Interviewer: The target is a bacterial ESAT-6-like protein: MNMDDVHREMLQFRAALLDFNTHLGEALNNLETQHAEIAPHWKDEARQHYDEQWTQLHEIARRYVNQESVTHVEFLNSKLDALDRYLHGG

The starting binder is a nanobody: QLQLVESGGGLVQAGGSMRLSCAASRNSYPLIMGWHRQAPGKQRELVAKILLVIKDYADSVKGRFTISRDNTKNTVYLQMNSLKVEDTAVYYCAAAYRRDEPPYWGQGTQVTVSS

Modelled complex:
């Protein structure tokens, strides 16, 4: 495997990562909407336990979507830029 | 080398709608895409930007304009509804690989809203 092959694979991975992060964000937004819509109709003790589990999941997922995924793509873009300069002088 | 190709501008009457498109170069996949505009005698201003699923709008266009992105076509769109004369400007596509770098710019497309 040469560096041109590595570059091509990294470009493909970037496309997949952007698509995955976008889809995950859309799913999370939908889940937030659905969660908010059941709140006024479900108010027993089982709902309180569900909300605790939801809060834990939601905080982790939202941090990834808003922060970590962006940082990962920025890191990948920096490495792709460096590799492109190495391969093409520019 | 990131290239941005804009389309969809033109003349429209107030109250009308228009859709702008901007395609990025094949295999480029910038992290951030968006639209800025510059009216005669004014500074270029952000209209809308999209970062993954996060959309950001200028106050003057909220509720009237919608930004979206199609990753399969590497294209960003601006749907402009309920257009006003004050929306008249050159609209520039912008894209960036990182949040804190200067964007790459398209050539701009004129949008003219007549009363």
């Amino acid at each position: 495997m040469n560096m041109d092959d590595v570059h091509r694979e990294m470009l493909q991975f970037r496309a997949a990562l952007l698509d995955f992060n976008t889809h995950l964000g859309e799913a999370l937004n939908n889940l937030e909407t659905q969660h908010a819509e059941i709140a006024p109709h479900w108010k027993d003790e089982a709902r309180q336990h569900y909300d605790e589990q939801w809060t834990q999941l939601h905080e982790i997922a939202r941090r990834y979507v808003n922060q970590e995924s962006v940082t990962h793509v920025e890191f990948l873009n920096s490495k792709l830029d460096a590799l492109d300069r190495y391969l093409h002088g520019g | 080398q990131l290239q941005l190709v804009e389309s969809g501008g033109g003349l429209v009457q107030a109250g009308g709608s228009m859709r702008l498109s901007c395609a990025a170069s094949r295999n480029s996949y910038p992290l951030i895409m968006g639209w800025h505009r510059q009216a005669p005698g004014k500074q270029r201003e952000l209209v809308a930007k999209i970062l993954l699923v996060i959309k950001d709008y200028a106050d003057s266009v909220k509720g009237r304009f919608t930004i979206s992105r199609d990753n399969t076509k590497n294209t960003v769109y601006l749907q402009m509804n309920s257009l006003k004369v004050e929306d008249t400007a050159v609209y520039y596509c912008a894209a960036a690989y990182r949040r804190d770098e200067p964007p790459y710019w398209g050539q701009g497309t004129q949008v003219t809203v007549s009363s």

How does it sit?

Designer: Every structure and outcome here is computed, and none is measured. With residues numbered sequentially along each chain, the nanobody lies across the target's helices. CDR1 hydrogen-bonds through its backbone to target Arg14, CDR2 rests around target Asn21, Gly25 and Val70, and CDR3 meets target Glu74, Asn77 and Ser78.

Interviewer: Take the binder edits L51M, V53F and R98Y. Leu51 touches target Val70, Val53 touches target Thr22 and Gly25, and Arg98 meets target Glu74 and Ser78. What happens?

Designer: Predicted affinity increases, and this mutant becomes the reference, the design that subsequent edits build on and are compared with. Met51 keeps its contact, Phe53 spans target Gly25 and Val65, and Tyr98 hydrogen-bonds to the target's Asp81 and its backbone at Asn77 and Ser78. The rings probably cover more helical surface, though no single edit can be credited.

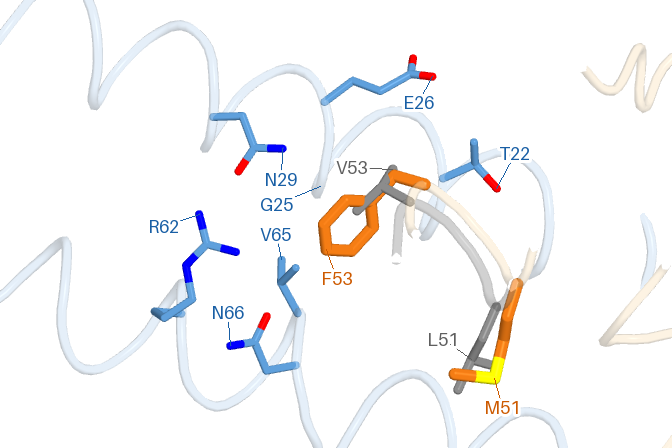
V53F and L51M near target Gly25 and Val65, with old side chains gray, new ones orange and target residues blue. The close-ups each come from a single predicted structure, whose polar contacts are dashed; only those that persist from model to model count as bonds in the text.

Interviewer: What about L31H and L52F? Leu31 rests on target Val73 and Glu74, Leu52 on target Leu18 and Asn21.

Designer: The predicted effect is strongly negative. Phe52 reaches further, to target Ser69, Val70 and Val73, but His31 loses target Glu74. Polar histidine may suit this greasy patch poorly, or the phenylalanine may crowd it.

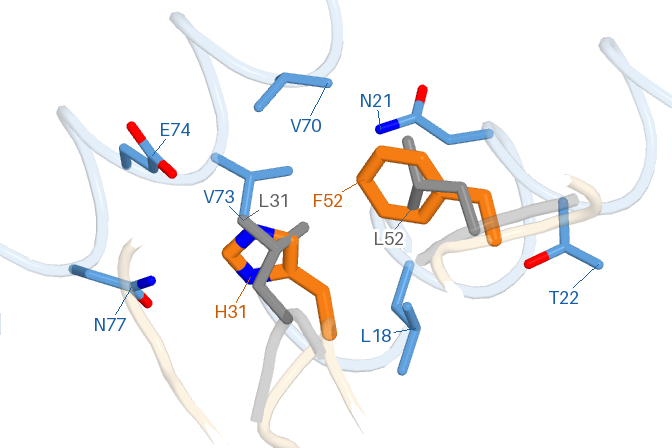
L52F and L31H near target Leu18, Val70 and Val73.

Interviewer: And Y29S with Y98W? Tyr29 lies against target Ala15 and Leu18, while Tyr98 engages target Glu74, Asn77, Ser78 and Asp81.

Designer: The predicted effect is positive, so both edits join the reference. Ser29 touches target Arg14. Trp98 lies along all of the tyrosine's former partners, hydrogen-bonding to the target's Ser78 and Glu74 backbone. Its broad indole plausibly fits that helix better, although the smaller residue at 29 may also help.

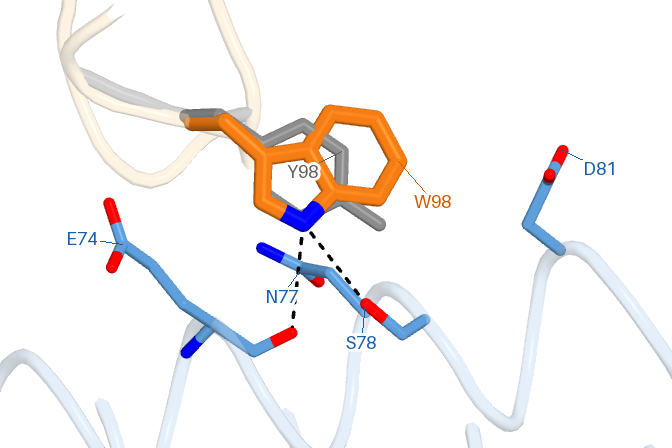
Y98W beside target Glu74, Asn77, Ser78 and Asp81.

Interviewer: How do S29Y, F53V and W98R fare? Ser29 and Trp98 make the contacts just described, and Phe53 touches target Gly25 and Val65.

Designer: Predicted affinity decreases sharply. Tyr29 returns to target Ala15 and Leu18, Val53 touches target Thr22, Gly25 and Glu26, and Arg98 keeps only target Glu74. Losing the indole's coverage is a likely contributor.

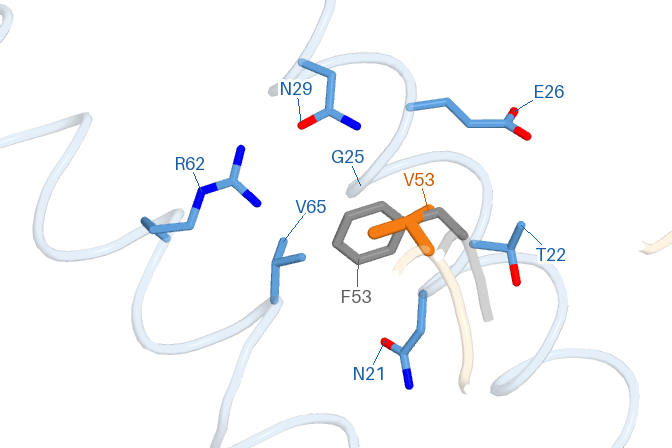
F53V near target Thr22, Gly25 and Val65.

Interviewer: Suppose S29Y and F53V come with Y97L instead. Tyr97 leans on target Arg14 and Asn77.

Designer: There is a large decrease in predicted affinity, and no reliable binding arrangement emerges. Tyr97 bridges two target helices, which leucine may be too short to do.

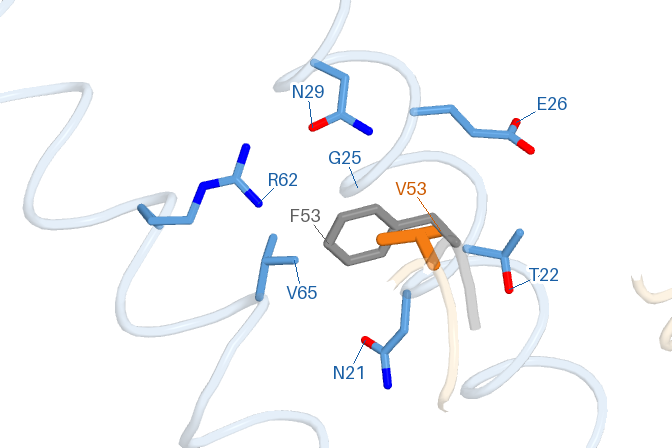
F53V with target Gly25, Glu26 and Val65.

Interviewer: What of I32Y and W98R? Ile32 has no consistent target contact, while Trp98 stretches from target Glu74 to Asp81.

Designer: Their predicted effect is strongly negative. Tyr32 finds no steady partner either. Arg98 reaches only target Glu74 and Ser78, suggesting that a flexible, charged chain replaces the ring poorly.

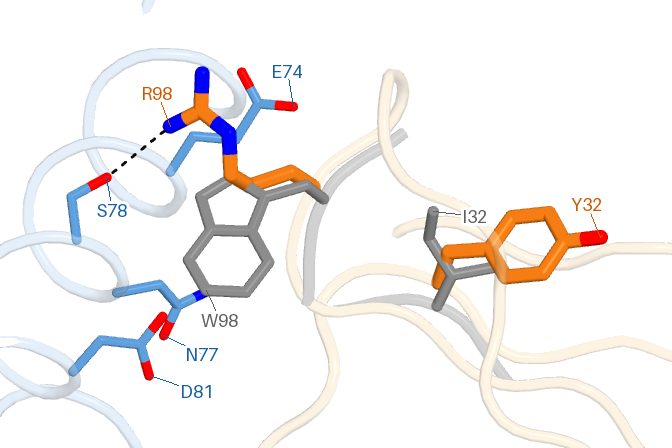
W98R and I32Y, with target Glu74, Ser78 and Asp81.

Interviewer: Consider S29V and R99N. Ser29 touches target Arg14, and Arg99 rests on target Val70 and forms a salt bridge with target Glu74.

Designer: Predicted affinity decreases steeply, and the binder's placement is uncertain. Short, neutral asparagine cannot make that salt bridge, a plausible cause, though valine may contribute.

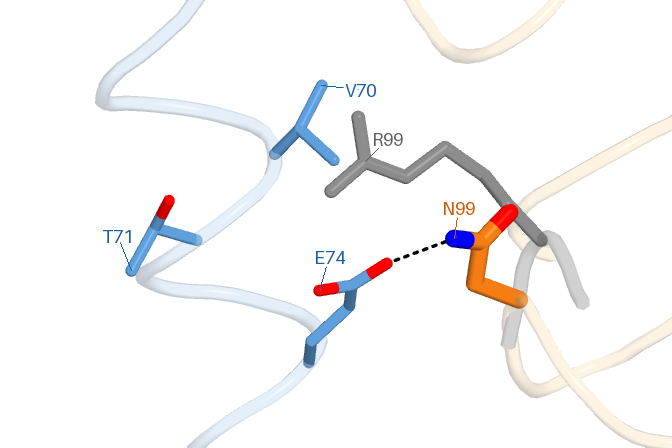
R99N near target Val70, Thr71 and Glu74.

Interviewer: And S29T with P30Y? Beside Ser29's contact with target Arg14, Pro30 just grazes target Leu18.

Designer: The predicted effect is very negative, with no dependable pose. Trading rigid proline for bulky tyrosine might reshape the loop whose backbone holds target Arg14.

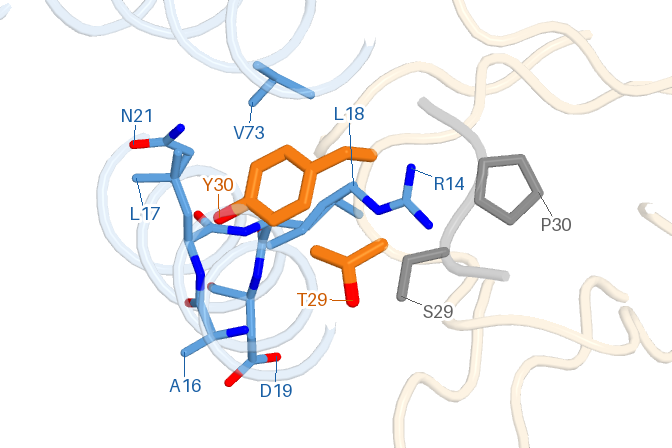
P30Y and S29T laid onto the reference pose, near target Arg14 and Leu18.

Interviewer: How about M51I and Y97Q? Met51 touches target Val70, and Tyr97 links target Arg14 and Asn77.

Designer: Predicted affinity decreases greatly, leaving no clear interface to inspect. Glutamine lacks the ring's flat face, and branched isoleucine may fit worse than flexible methionine.

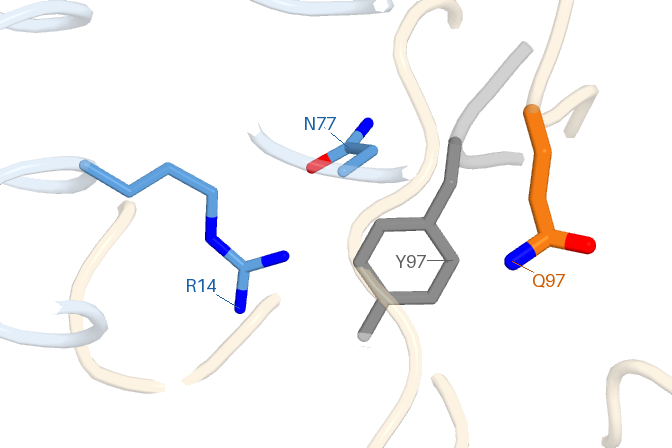
Y97Q with target Arg14 and Asn77.

Interviewer: What do S29R and F53R do, where serine meets target Arg14 and phenylalanine meets target Gly25 and Val65?

Designer: They have a strongly negative predicted effect, and the mutant finds no convincing position. Arg29 could repel target Arg14, while Arg53 would bring charge to a nonpolar contact.

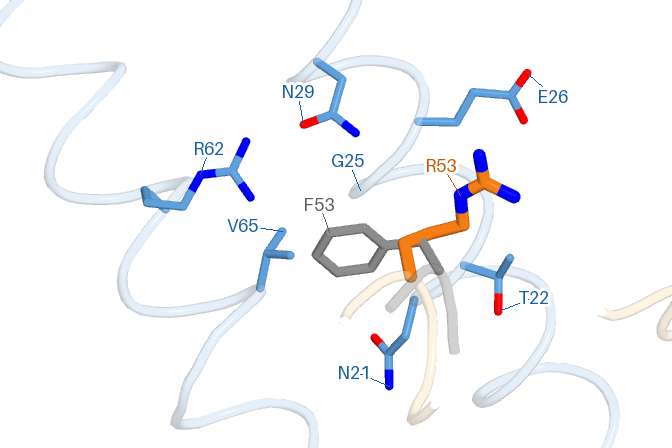
F53R near target Gly25, Arg62 and Val65.

Interviewer: Take F53V, Y97L and W98R together. The old rings touch the target around Val65, Arg14 and Ser78, respectively.

Designer: Predicted affinity decreases markedly, and the contacts cannot be read with confidence. Removing all three rings probably costs too much packing.

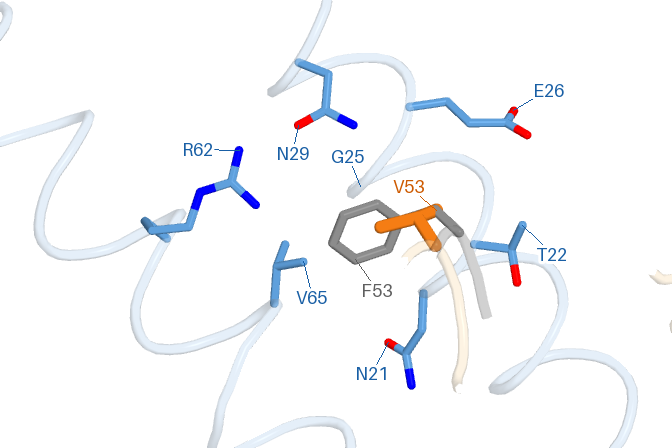
F53V beside target Thr22, Gly25 and Val65.

Interviewer: And S28Y with S29W? Both serines meet target Arg14, Ser28 through a backbone hydrogen bond.

Designer: The predicted effect is heavily negative, without a settled pose. Two large rings may keep the loop from approaching that arginine.

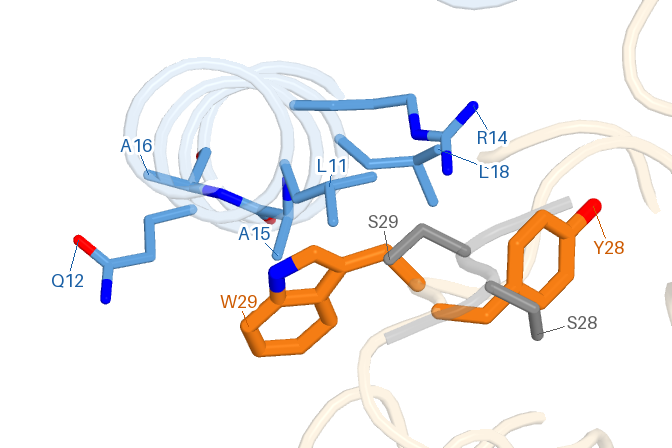
S29W and S28Y laid onto the reference pose, near target Leu11, Arg14 and Ala15.

Interviewer: What about S28I, F53V and Y97L? Ser28 and Tyr97 both contact target Arg14, and Phe53 reaches target Val65.

Designer: A large decrease in predicted affinity follows, with no trustworthy arrangement. Disturbing both partners of that arginine could be responsible.

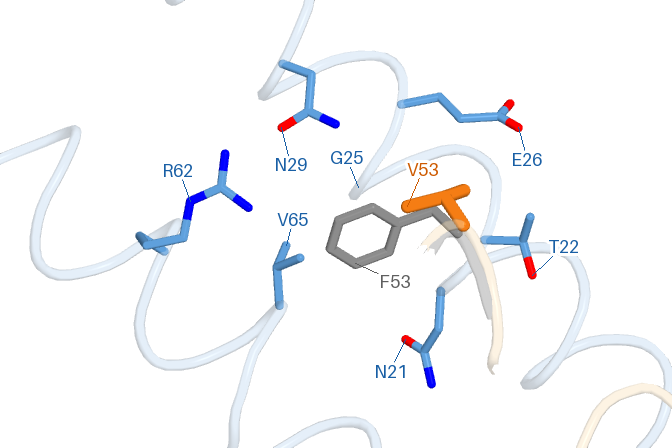
F53V laid onto the reference pose, near target Gly25 and Val65.

Interviewer: Now L52A, F53V and W98F. Leu52 touches target Leu18 and Asn21, Phe53 target Gly25 and Val65, and Trp98 the target helix from Glu74 to Asp81.

Designer: Predicted affinity is essentially unchanged, and the reference stays. Ala52 only brushes target Thr22, Val53 sits on target Thr22, Gly25 and Glu26, and Phe98 covers target Glu74, Asn77 and Ser78. Valine at 53 is therefore tolerable in this combination, which suggests that its companion edits drove much of the earlier losses. A ring at 98 may be enough even without the indole's hydrogen bonds.

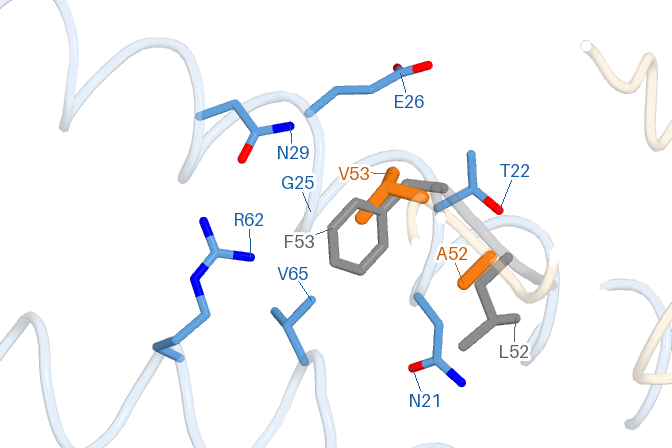
F53V and L52A near target Asn21, Thr22 and Gly25.

Interviewer: How do P30A, L31I and Y97E fare? Pro30 skims target Leu18, Leu31 touches target Val73 and Glu74, and Tyr97 target Arg14 and Asn77.

Designer: Their predicted effect is strongly negative, and the binder cannot be placed reliably. Glutamate might pair with target Arg14, but that apparently cannot offset the lost ring and altered CDR1.

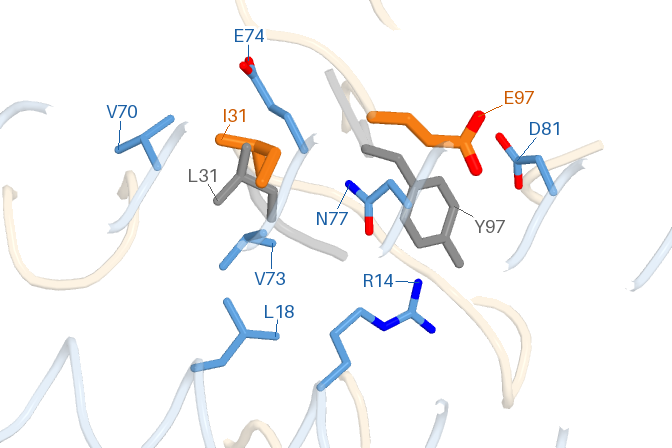
L31I and Y97E near target Arg14, Val73 and Asn77.

Interviewer: And L31I with Y97F, starting from those same contacts?

Designer: Predicted affinity decreases substantially. Phe97 keeps the tyrosine's contacts and Ile31 adds target Val70, so the local contacts don't explain it. However, Trp98 loses its hydrogen bonds and its contact with target Asp81, hinting that these conservative edits shift CDR3.

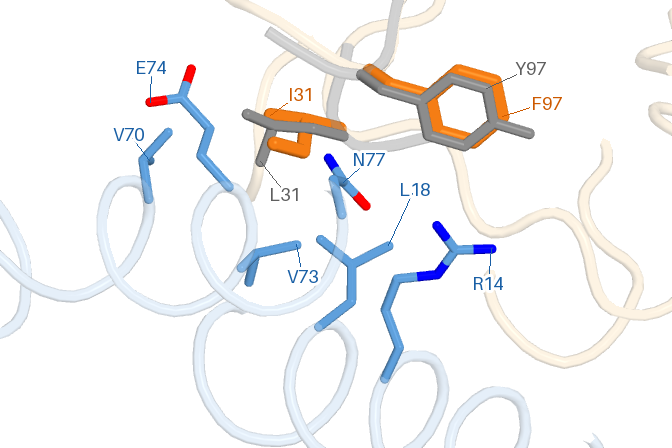
L31I and Y97F near target Arg14, Val70 and Asn77.

Interviewer: Which design comes out best?

Designer: The one carrying Y29S, L51M, V53F and R98W relative to the start. Its predicted affinity is far higher than the starting design's, and its modelled interface is moderately confident. Its sequence is: QLQLVESGGGLVQAGGSMRLSCAASRNSSPLIMGWHRQAPGKQRELVAKIMLFIKDYADSVKGRFTISRDNTKNTVYLQMNSLKVEDTAVYYCAAAYWRDEPPYWGQGTQVTVSS

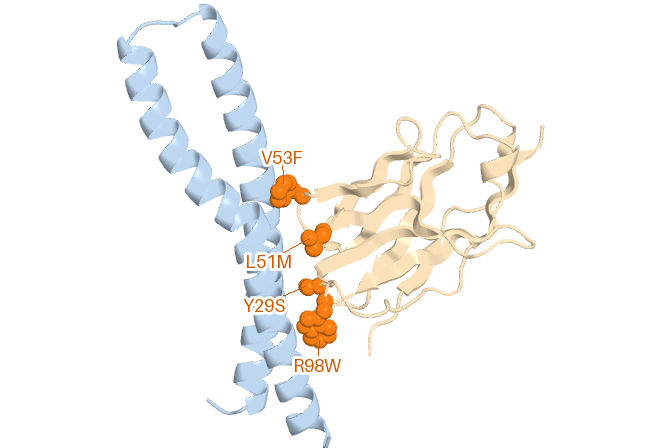
The final complex, with the target pale blue, the binder pale orange and side chains that differ from the start as orange spheres.

Interviewer: What does this target want from a binder?

Designer: The predictions favor a CDR3 with Tyr97 bridging target Arg14 and Asn77, an aromatic residue such as tryptophan at 98 along the target helix from Glu74 to Asp81, and Arg99 pairing with target Glu74. In CDR1 they favor small serines at 28 and 29 beside target Arg14, proline at 30, and leucine at 31 against target Val73. CDR2 looks more forgiving: nonpolar Met51, Leu52 and Phe53 suit it, though smaller side chains at 52 and 53 can be tolerated.

They disfavor arginine at 53 or 98, bulky residues crowded into 28 to 30, and replacing Leu31, Tyr97 or Arg99. Because the edits come in groups, each of these preferences remains an inference.